Researcher: The target is a thioredoxin family protein from a Gammaproteobacteria bacterium: MSRCAPPAGSDAPEVEVLIIGRGEAAERLKKRLNCAAGALGLRLTLEHLRDDVRAAELGARRGPLVLLNGIPIADGAEPVETIQARLHLAHEGEES

The starting antibody Fv, with heavy (HC) and light (LC) chains each numbered sequentially, is: VH: EVQLEQSGAELMKPGASVKISCKATGYNFTNRKMEWIKQRPGHSLEWIGEINVRNGRAYYNEKVKGKVTFTADASSNTAYMQLSSLTSEDSAVYYCARDSVLGAYWGQGTTLTVSS VL: DIELTQSPATLSVTPGDSVSLSCRASQSVSAALHWYQQKSHESPRLLIKYIVLLISGIPSRFSGSGSGTDFTLSINSVETEDFGVYFCQQGYSKPTTFGGGTKLDIK

Predicted structure:
């Protein structure tokens, strides 16, 4: 299995996300997100919403979702490489 | 925990320049952008722009280009906004702010009065 | 720029009433819609983030709903401490923008 880079240190650029959903699928998505952030050297700060009603209102009807600044960037179907590319693009935009 | 402390009120004459400071404590200053917001009396909030405090790059609202310059000093955890060529339209309360995933942190505001 | 239109501009109520404040965006803002309260001579206070998420320390009588372009802040049984101005904000695209505000006054 792929080995994830360790979490970035306290001096690394911070990316803050909302993970929405519950159960095994949401935990796997969180794992892929942490792995992607580690590979980019980003310090990930996350909030995990498990409330089904609010999750559905935010668009997580067909499974878990990751929002960056209110914008969906990943769901339960995305491989870690895709999540990493989207995090990189979003981070690059913040740095410009 | 997170605190943004702004410099005090300013009374200025038209045509002058002013620099407002925002000192950050309670987090790693270079991890998040700093935003600046203007509010004229009785008006809504107007986003002025933001600075990436790590690299010094700023993004300005088009409405304030040429009026405003952002800088930051990581060694003192302080962001700055300079306003130039002041007019009465610049009289407002100015806030610095930092966002987070389920929070927002705002300075106490700096009142700028531009009067003849 | 994304324009946010709030209505009504002013809402006069008696403590105990329930109210709804509207925010309409000129285009979709996805989930990047947030609500602030501002009292006289104070900085804005974040109440709700991402349409529906109540901020820690904010009373449960506040709630948010909506999607895309139409959003609502609801206050169930208004208390005297709730009077002030309420702003919506979109964080979807730069420049981030605020609505014009709804003033909640005592009747």
């Amino acid at each position: 299995m792929s080995r994830c880079a360790p979490p970035a240190g306290s001096d690394a650029p911070e990316v803050e996300v909302l993970i929405i959903g519950r159960g095994e699928a949401a935990e796997r998505l969180k794992k892929r997100l942490n792995c992607a952030a580690g590979a980019l050297g980003l310090r990930l700060t996350l909030e995990h919403l498990r409330d089904d009603v609010r999750a559905a209102e935010l668009g997580a009807r067909r499974g878990p979702l990751v929002l960056l600044n209110g914008i969906p960037i990943a769901d339960g179907a995305e491989p870690v490489e895709t999540i990493q590319a989207r995090l990189h693009l979003a981070h690059e935009g913040e740095e410009s | 925990e997170v605190q943004l402390e702004q410099s005090g009120a300013e009374l200025m004459k038209p045509g002058a320049s002013v620099k407002i400071s925002c000192k950050a404590t309670g987090y790693n200053f270079t991890n998040r952008k700093m935003e600046w917001i203007k509010q004229r009396p009785g008006h809504s909030l107007e986003w002025i722009g933001e600075i990436n405090v790590r690299n010094g790059r700023a993004y300005y609202n088009e409405k304030v280009k040429g009026k405003v310059t952002f800088t930051a000093d990581a060694s003192s955890n302080t962001a700055y906004m300079q306003l130039s060529s002041l007019t009465s339209e610049d009289s407002a309360v100015y806030y610095c702010a930092r966002d987070s995933v389920l929070g927002a942190y705002w300075g106490q505001g700096t009142t700028l009065t531009v009067s003849s | 720029d994304i324009e946010l239109t709030q209505s009504p501009a002013t809402l006069s109520v008696t403590p105990g009433d329930s109210v709804s404040l509207s925010c309409r965006a000129s285009q979709s803002v996805s989930a990047a819609l947030h609500w602030y309260q501002q009292k006289s001579h104070e900085s804005p206070r974040l109440l709700i983030k991402y349409i529906v998420l109540l901020i820690s320390g904010i009373p449960s009588r506040f709630s948010g709903s909506g999607s895309g372009t139409d959003f609502t802040l609801s206050i169930n049984s208004v208390e005297t401490e709730d009077f002030g101005v309420y702003f919506c904000q979109q964080g979807y695209s730069k420049p981030t923008t605020f609505g014009g505000g709804t003033k909640l006054d005592i009747k």

Modeller: All structures and binding outcomes here are computed, not measured.

Researcher: Is HC N31R, in CDR-H1, predicted to bind more strongly, more weakly or the same?

Modeller: More strongly. Asparagine already hydrogen-bonds to the backbones of target S10 and E14. Arginine keeps those bonds and adds another to S10, a salt bridge with E14 and packing against R43, while HC T30 gains a bond to target D11. These additions probably outweigh the like charge of R43. This becomes the reference.

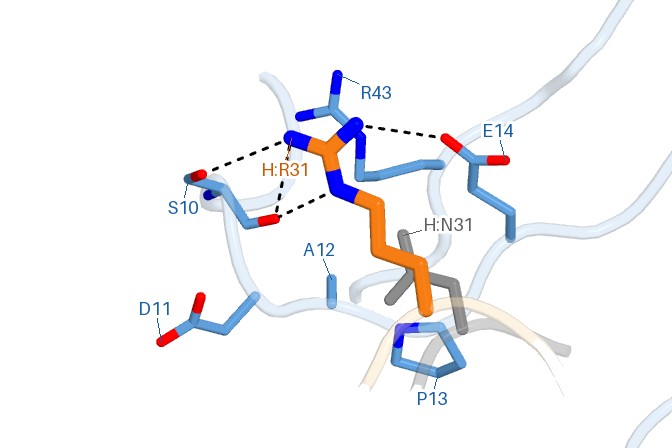
HC N31R, old side chain gray and new orange, with target S10 through E14 and R43 in blue. The close-ups each come from a single predicted structure, whose polar contacts are dashed; some don't hold up in repeat predictions, and the text doesn't count them.

Researcher: Say we make LC A32T and K49N together. Gain, loss or no real change?

Modeller: A large predicted loss, with no reliable binding arrangement. In the reference, LC A32 grazes target N69 and G70, and framework residue LC K49 forms salt bridges with target E16 and E47. Removing that charge or crowding the target loop could each be responsible.

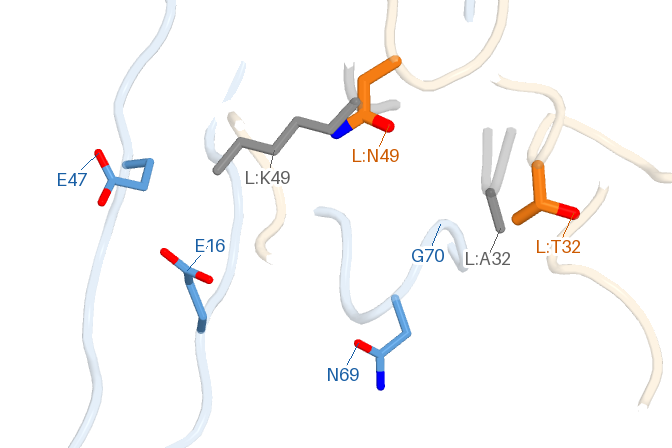
LC A32T and K49N with target E16, E47, N69 and G70.

Researcher: Would LC A31Y, in CDR-L1, be expected to raise or lower binding?

Modeller: Neither, most likely. Tyrosine keeps alanine's backbone bond to target G70 and reaches L58, L67 and P72, but LC V52 loses its packing against target R54. The ring fits without a net benefit, so alanine stays.

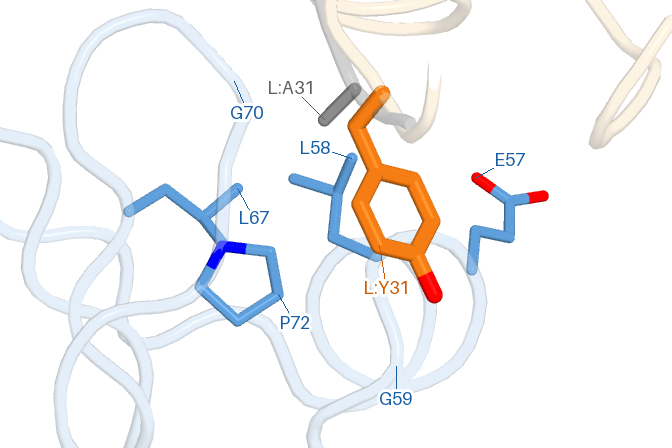
LC A31Y with target L58, L67, G70 and P72.

Researcher: Where does HC R31D fall: stronger, weaker or unchanged?

Modeller: Weaker, by prediction. Aspartate pairs with target R43, but puts negative charge beside E14 and loses arginine's hydrogen bonds to S10 and E14. HC N28 and T30 also lose bonds to the target backbone. The new salt bridge seems a poor trade for that network.

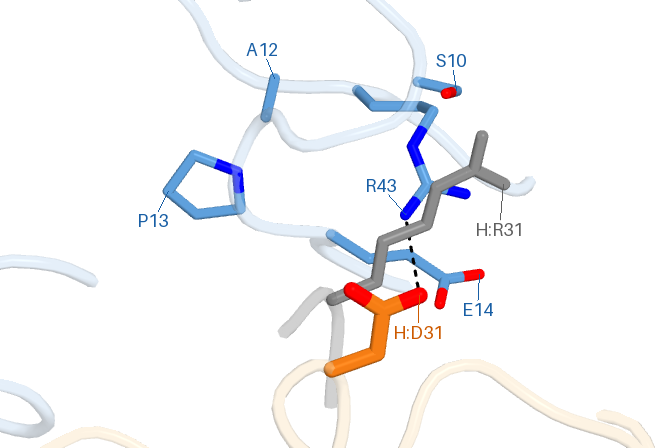
HC R31D with target S10, E14 and R43.

Researcher: Is LC A31M a gain, a loss or neither?

Modeller: A predicted loss. Methionine keeps the bond to target G70 and adds packing on L58 and L67, while LC V52 loses contact with target R54 and HC L102 with target E16. Hydrophobic bulk alone appears insufficient here.

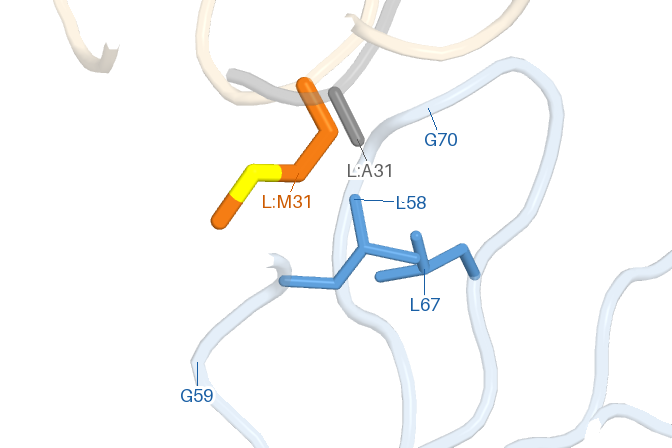
LC A31M with target L58, L67 and G70.

Researcher: Should LC Y92F, in CDR-L3, raise or lower binding?

Modeller: It likely leaves binding unchanged. Both rings rest against target I71, suggesting the hydroxyl contributes little. The reference keeps tyrosine.

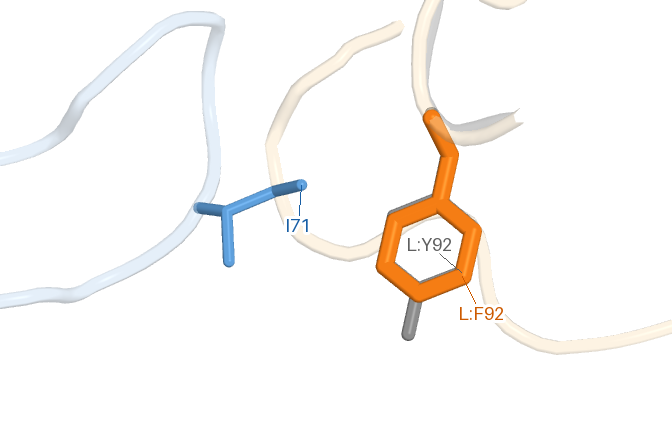
LC Y92F with target I71.

Researcher: How would you sort LC L54I, in CDR-L2?

Modeller: No predicted change. Either side chain only brushes target R54, so the branching probably matters little. Leucine stays.

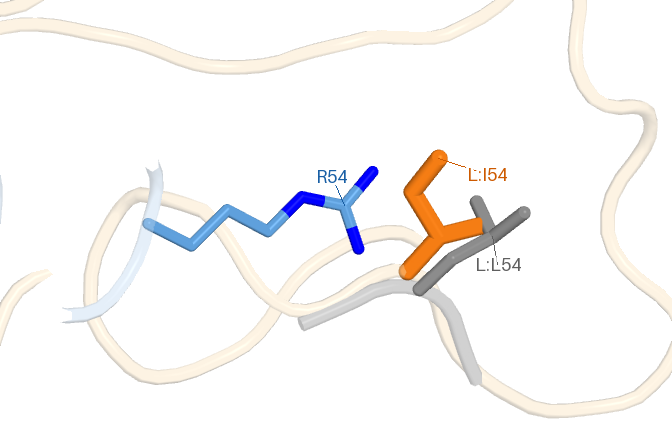
LC L54I with target R54.

Researcher: Say we put in HC R31K. Gain or loss?

Modeller: A predicted loss. Lysine retains the salt bridge with target E14 and the bond to the S10 backbone. It lacks the second S10 bond, the E14 backbone bond and the packing on R43, and HC N28 and T30 each lose a bond too. Positive charge is apparently not enough; arginine's broad guanidinium group offers more hydrogen-bond donors.

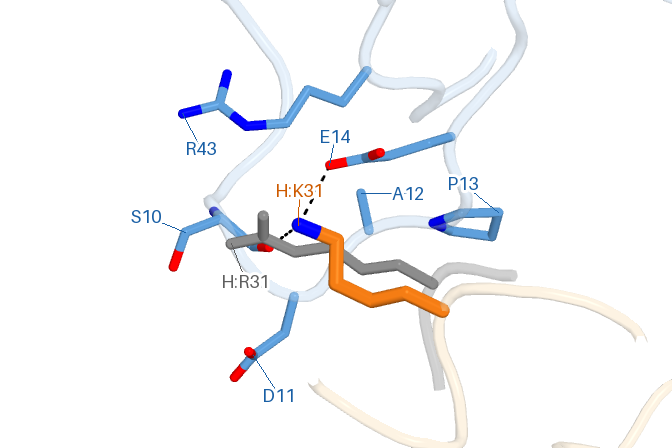
HC R31K with target S10, D11, E14 and R43.

Researcher: Would HC R31E with LC L53I raise or lower binding?

Modeller: Lower it, most likely. Glutamate behaves like aspartate, pairing with target R43 but sitting near E14 and giving up the S10 bonds. Isoleucine, in CDR-L2, packs on target L18 and L49 just as leucine does. That points toward the glutamate, though this candidate cannot separate the two.

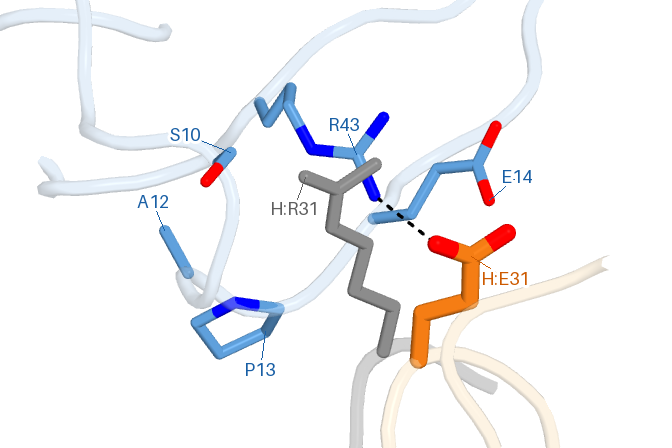
HC R31E with target S10, E14 and R43.

Researcher: Is LC S30G, in CDR-L1, stronger, weaker or the same?

Modeller: Weaker in the prediction. Serine hydrogen-bonds to the backbone of target G70, whereas glycine hardly makes contact. Losing that bond is the likely cost, and glycine may also loosen the loop.

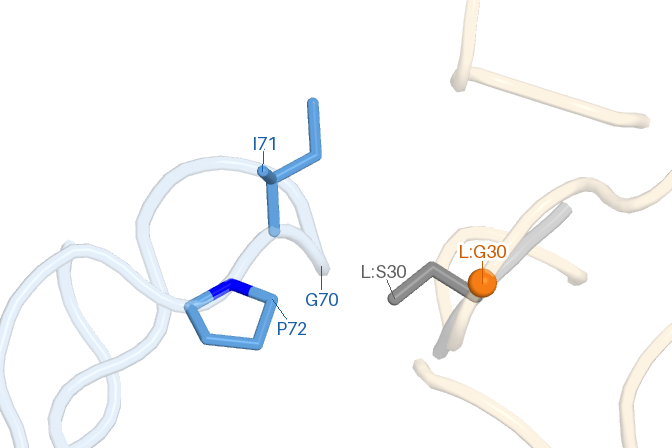
LC S30G with target G70, I71 and P72.

Researcher: Suppose we combine HC R32V and R57G. Gain, loss or no real change?

Modeller: A computed loss. HC R32 packs against target E14 and forms a salt bridge with it, which valine cannot do. HC R57, in CDR-H2, only skims target E95 and S96, and glycine makes no lasting contact. HC R98 picks up a salt bridge to target E16 as LC K49 loses one. The missing E14 pairing is a plausible cause, but neither substitution is isolated.

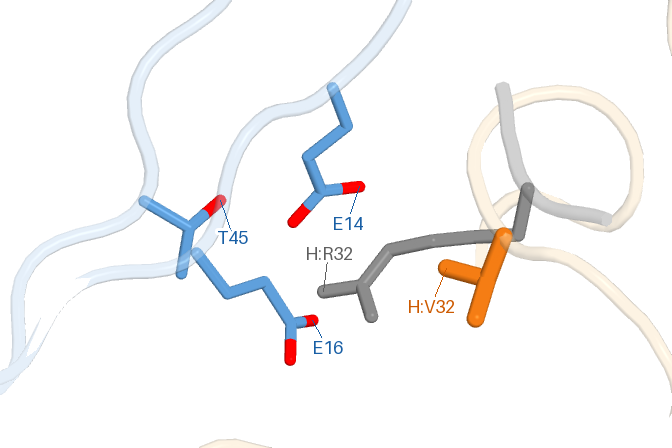
HC R32V with target E14, E16 and T45.

Researcher: What should HC R31Y with LC G91Q do to binding?

Modeller: Lower it sharply, most likely, and the complex cannot be placed with confidence. Tyrosine removes the arginine that engages target S10 and E14. Glutamine adds bulk in CDR-L3, where glycine lies just within reach of target N69. Either could be disruptive.

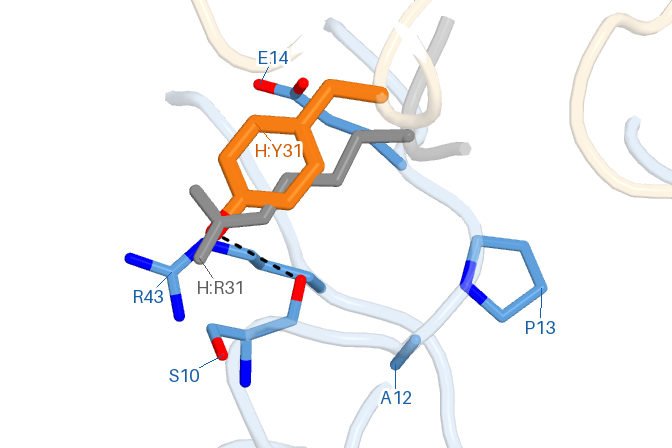
HC R31Y with target S10, E14 and R43.

Researcher: Which way does LC A32V with Y50R go?

Modeller: Toward much weaker predicted binding, again without a dependable structure. LC Y50, in CDR-L2, packs on target L18, N69 and G70, so arginine would bring charge to a partly hydrophobic surface. Valine, like threonine earlier, adds a branched side chain beside target N69 and G70. Space may be tight there, but both candidates carry a second substitution.

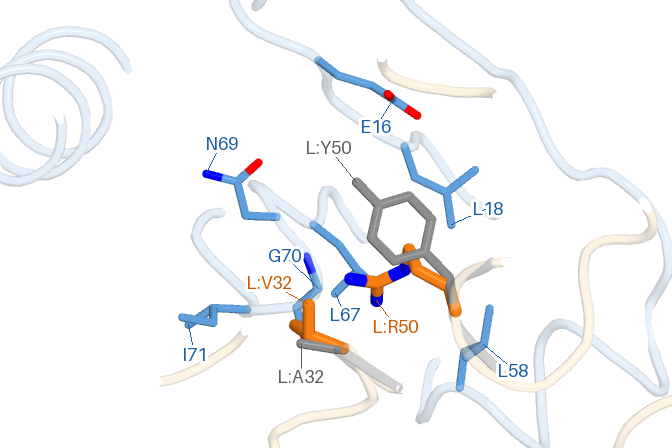
LC Y50R and A32V, overlaid on the reference's pose, with target L18, L58, L67, N69 and G70.

Researcher: Is HC R54L, in CDR-H2, a gain or a loss?

Modeller: No real change is predicted. Arginine lies against target P13, and leucine has no persistent contact, so that packing seems dispensable. The reference keeps arginine.

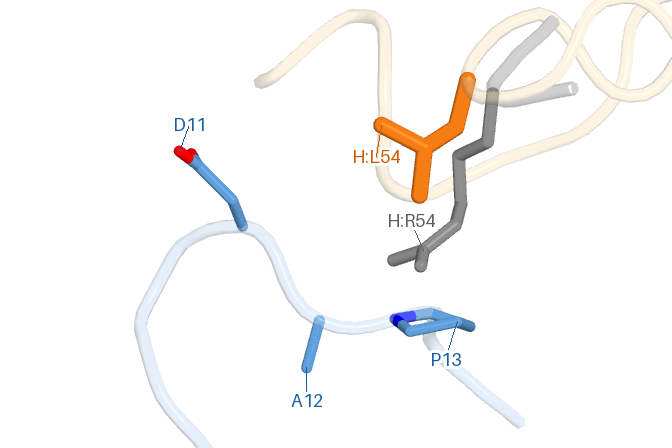
HC R54L with target D11, A12 and P13.

Researcher: Would LC A31H with Y50T raise or lower binding?

Modeller: Raise it, most likely. Histidine keeps the backbone bond to target G70, packs on L58 and L67, and hydrogen-bonds to the L58 backbone, which neither tyrosine nor methionine does. Threonine trades the packing of LC Y50 for light contact with target L18, L58 and L67. LC A32 now packs on target G70, while HC K33 loses its hold on target E94. The smaller threonine may let the histidine loop settle closer, but the credit belongs to the pair. This becomes the reference.

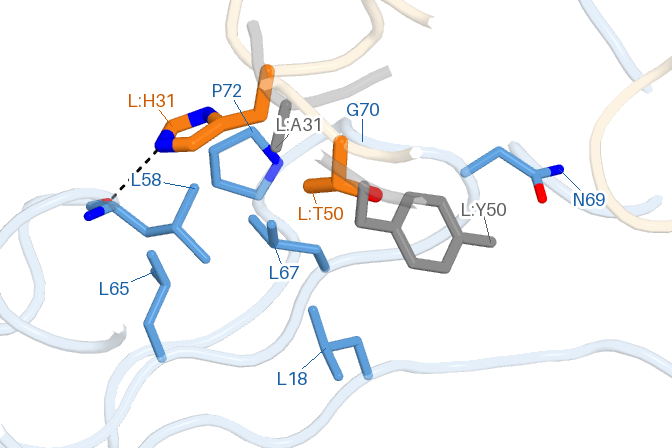
LC A31H and Y50T with target L18, L58, L67, N69 and G70.

Researcher: Is HC S100T with LC T50N stronger, weaker or unchanged?

Modeller: Predicted to be weaker. In CDR-H3, serine has no consistent target contact and threonine only grazes target E16. Asparagine stays in faint contact with target L18 and L58, swapping L67 for G70, and LC L53 gains packing on target L58. These contacts do not explain the drop.

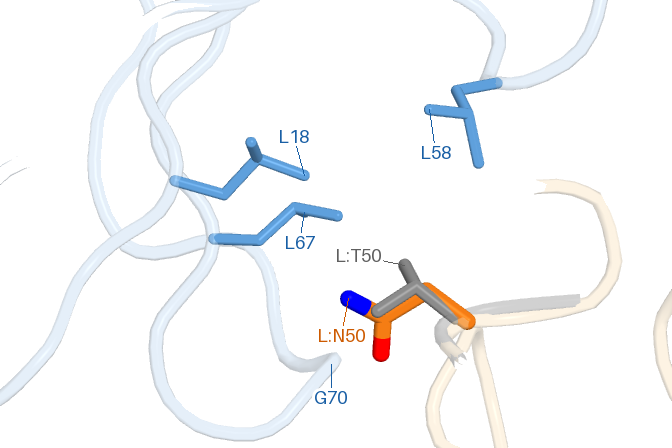
LC T50N with target L18, L58, L67 and G70.

Researcher: Which design is best overall?

Modeller: The one carrying HC N31R, LC A31H and LC Y50T. It is predicted to bind far better than the start, with moderate confidence in its interface: VH: EVQLEQSGAELMKPGASVKISCKATGYNFTRRKMEWIKQRPGHSLEWIGEINVRNGRAYYNEKVKGKVTFTADASSNTAYMQLSSLTSEDSAVYYCARDSVLGAYWGQGTTLTVSS VL: DIELTQSPATLSVTPGDSVSLSCRASQSVSHALHWYQQKSHESPRLLIKTIVLLISGIPSRFSGSGSGTDFTLSINSVETEDFGVYFCQQGYSKPTTFGGGTKLDIK

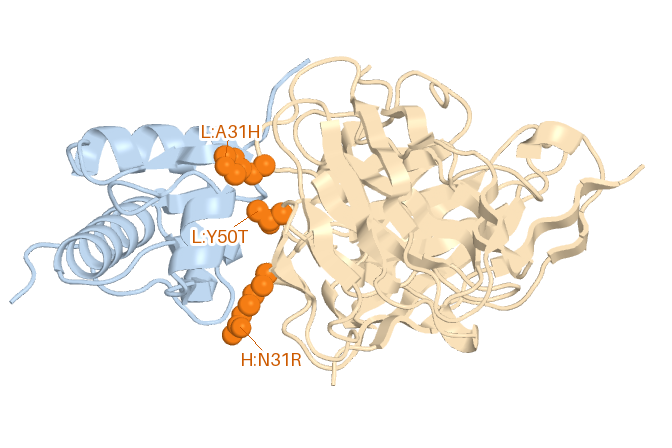
The final complex, target pale blue and binder pale orange, with side chains that differ from the start as orange spheres.

Researcher: What does this target want from a binder?

Modeller: The predictions favor a polar grip on one patch and close packing on another. Along target S10 to E16, they favor hydrogen bonds from HC N28, T30 and R31, with positive charge nearby. Arginine is preferred at HC 31, although in the final model its E14 salt bridge is absent and HC R32 pairs with E14 and E16. LC K49 pairs with target E47.

Around target L58, L67 and G70, they favor serine at LC 30 for its bond to the target backbone, and histidine at LC 31, which both packs and hydrogen-bonds, together with threonine at LC 50. Hydrophobic side chains complete the interface: LC V52 on target R54 and L58, LC L53 on target L18 and L49, and an aromatic ring at LC 92 on target I71.

They disfavor lysine or aspartate at HC 31, glycine at LC 30 and methionine at LC 31. On less certain evidence from paired substitutions, they also argue against glutamate or tyrosine at HC 31, removing the charge at HC 32 or LC 49, enlarging LC A32 or G91, and arginine or asparagine at LC 50.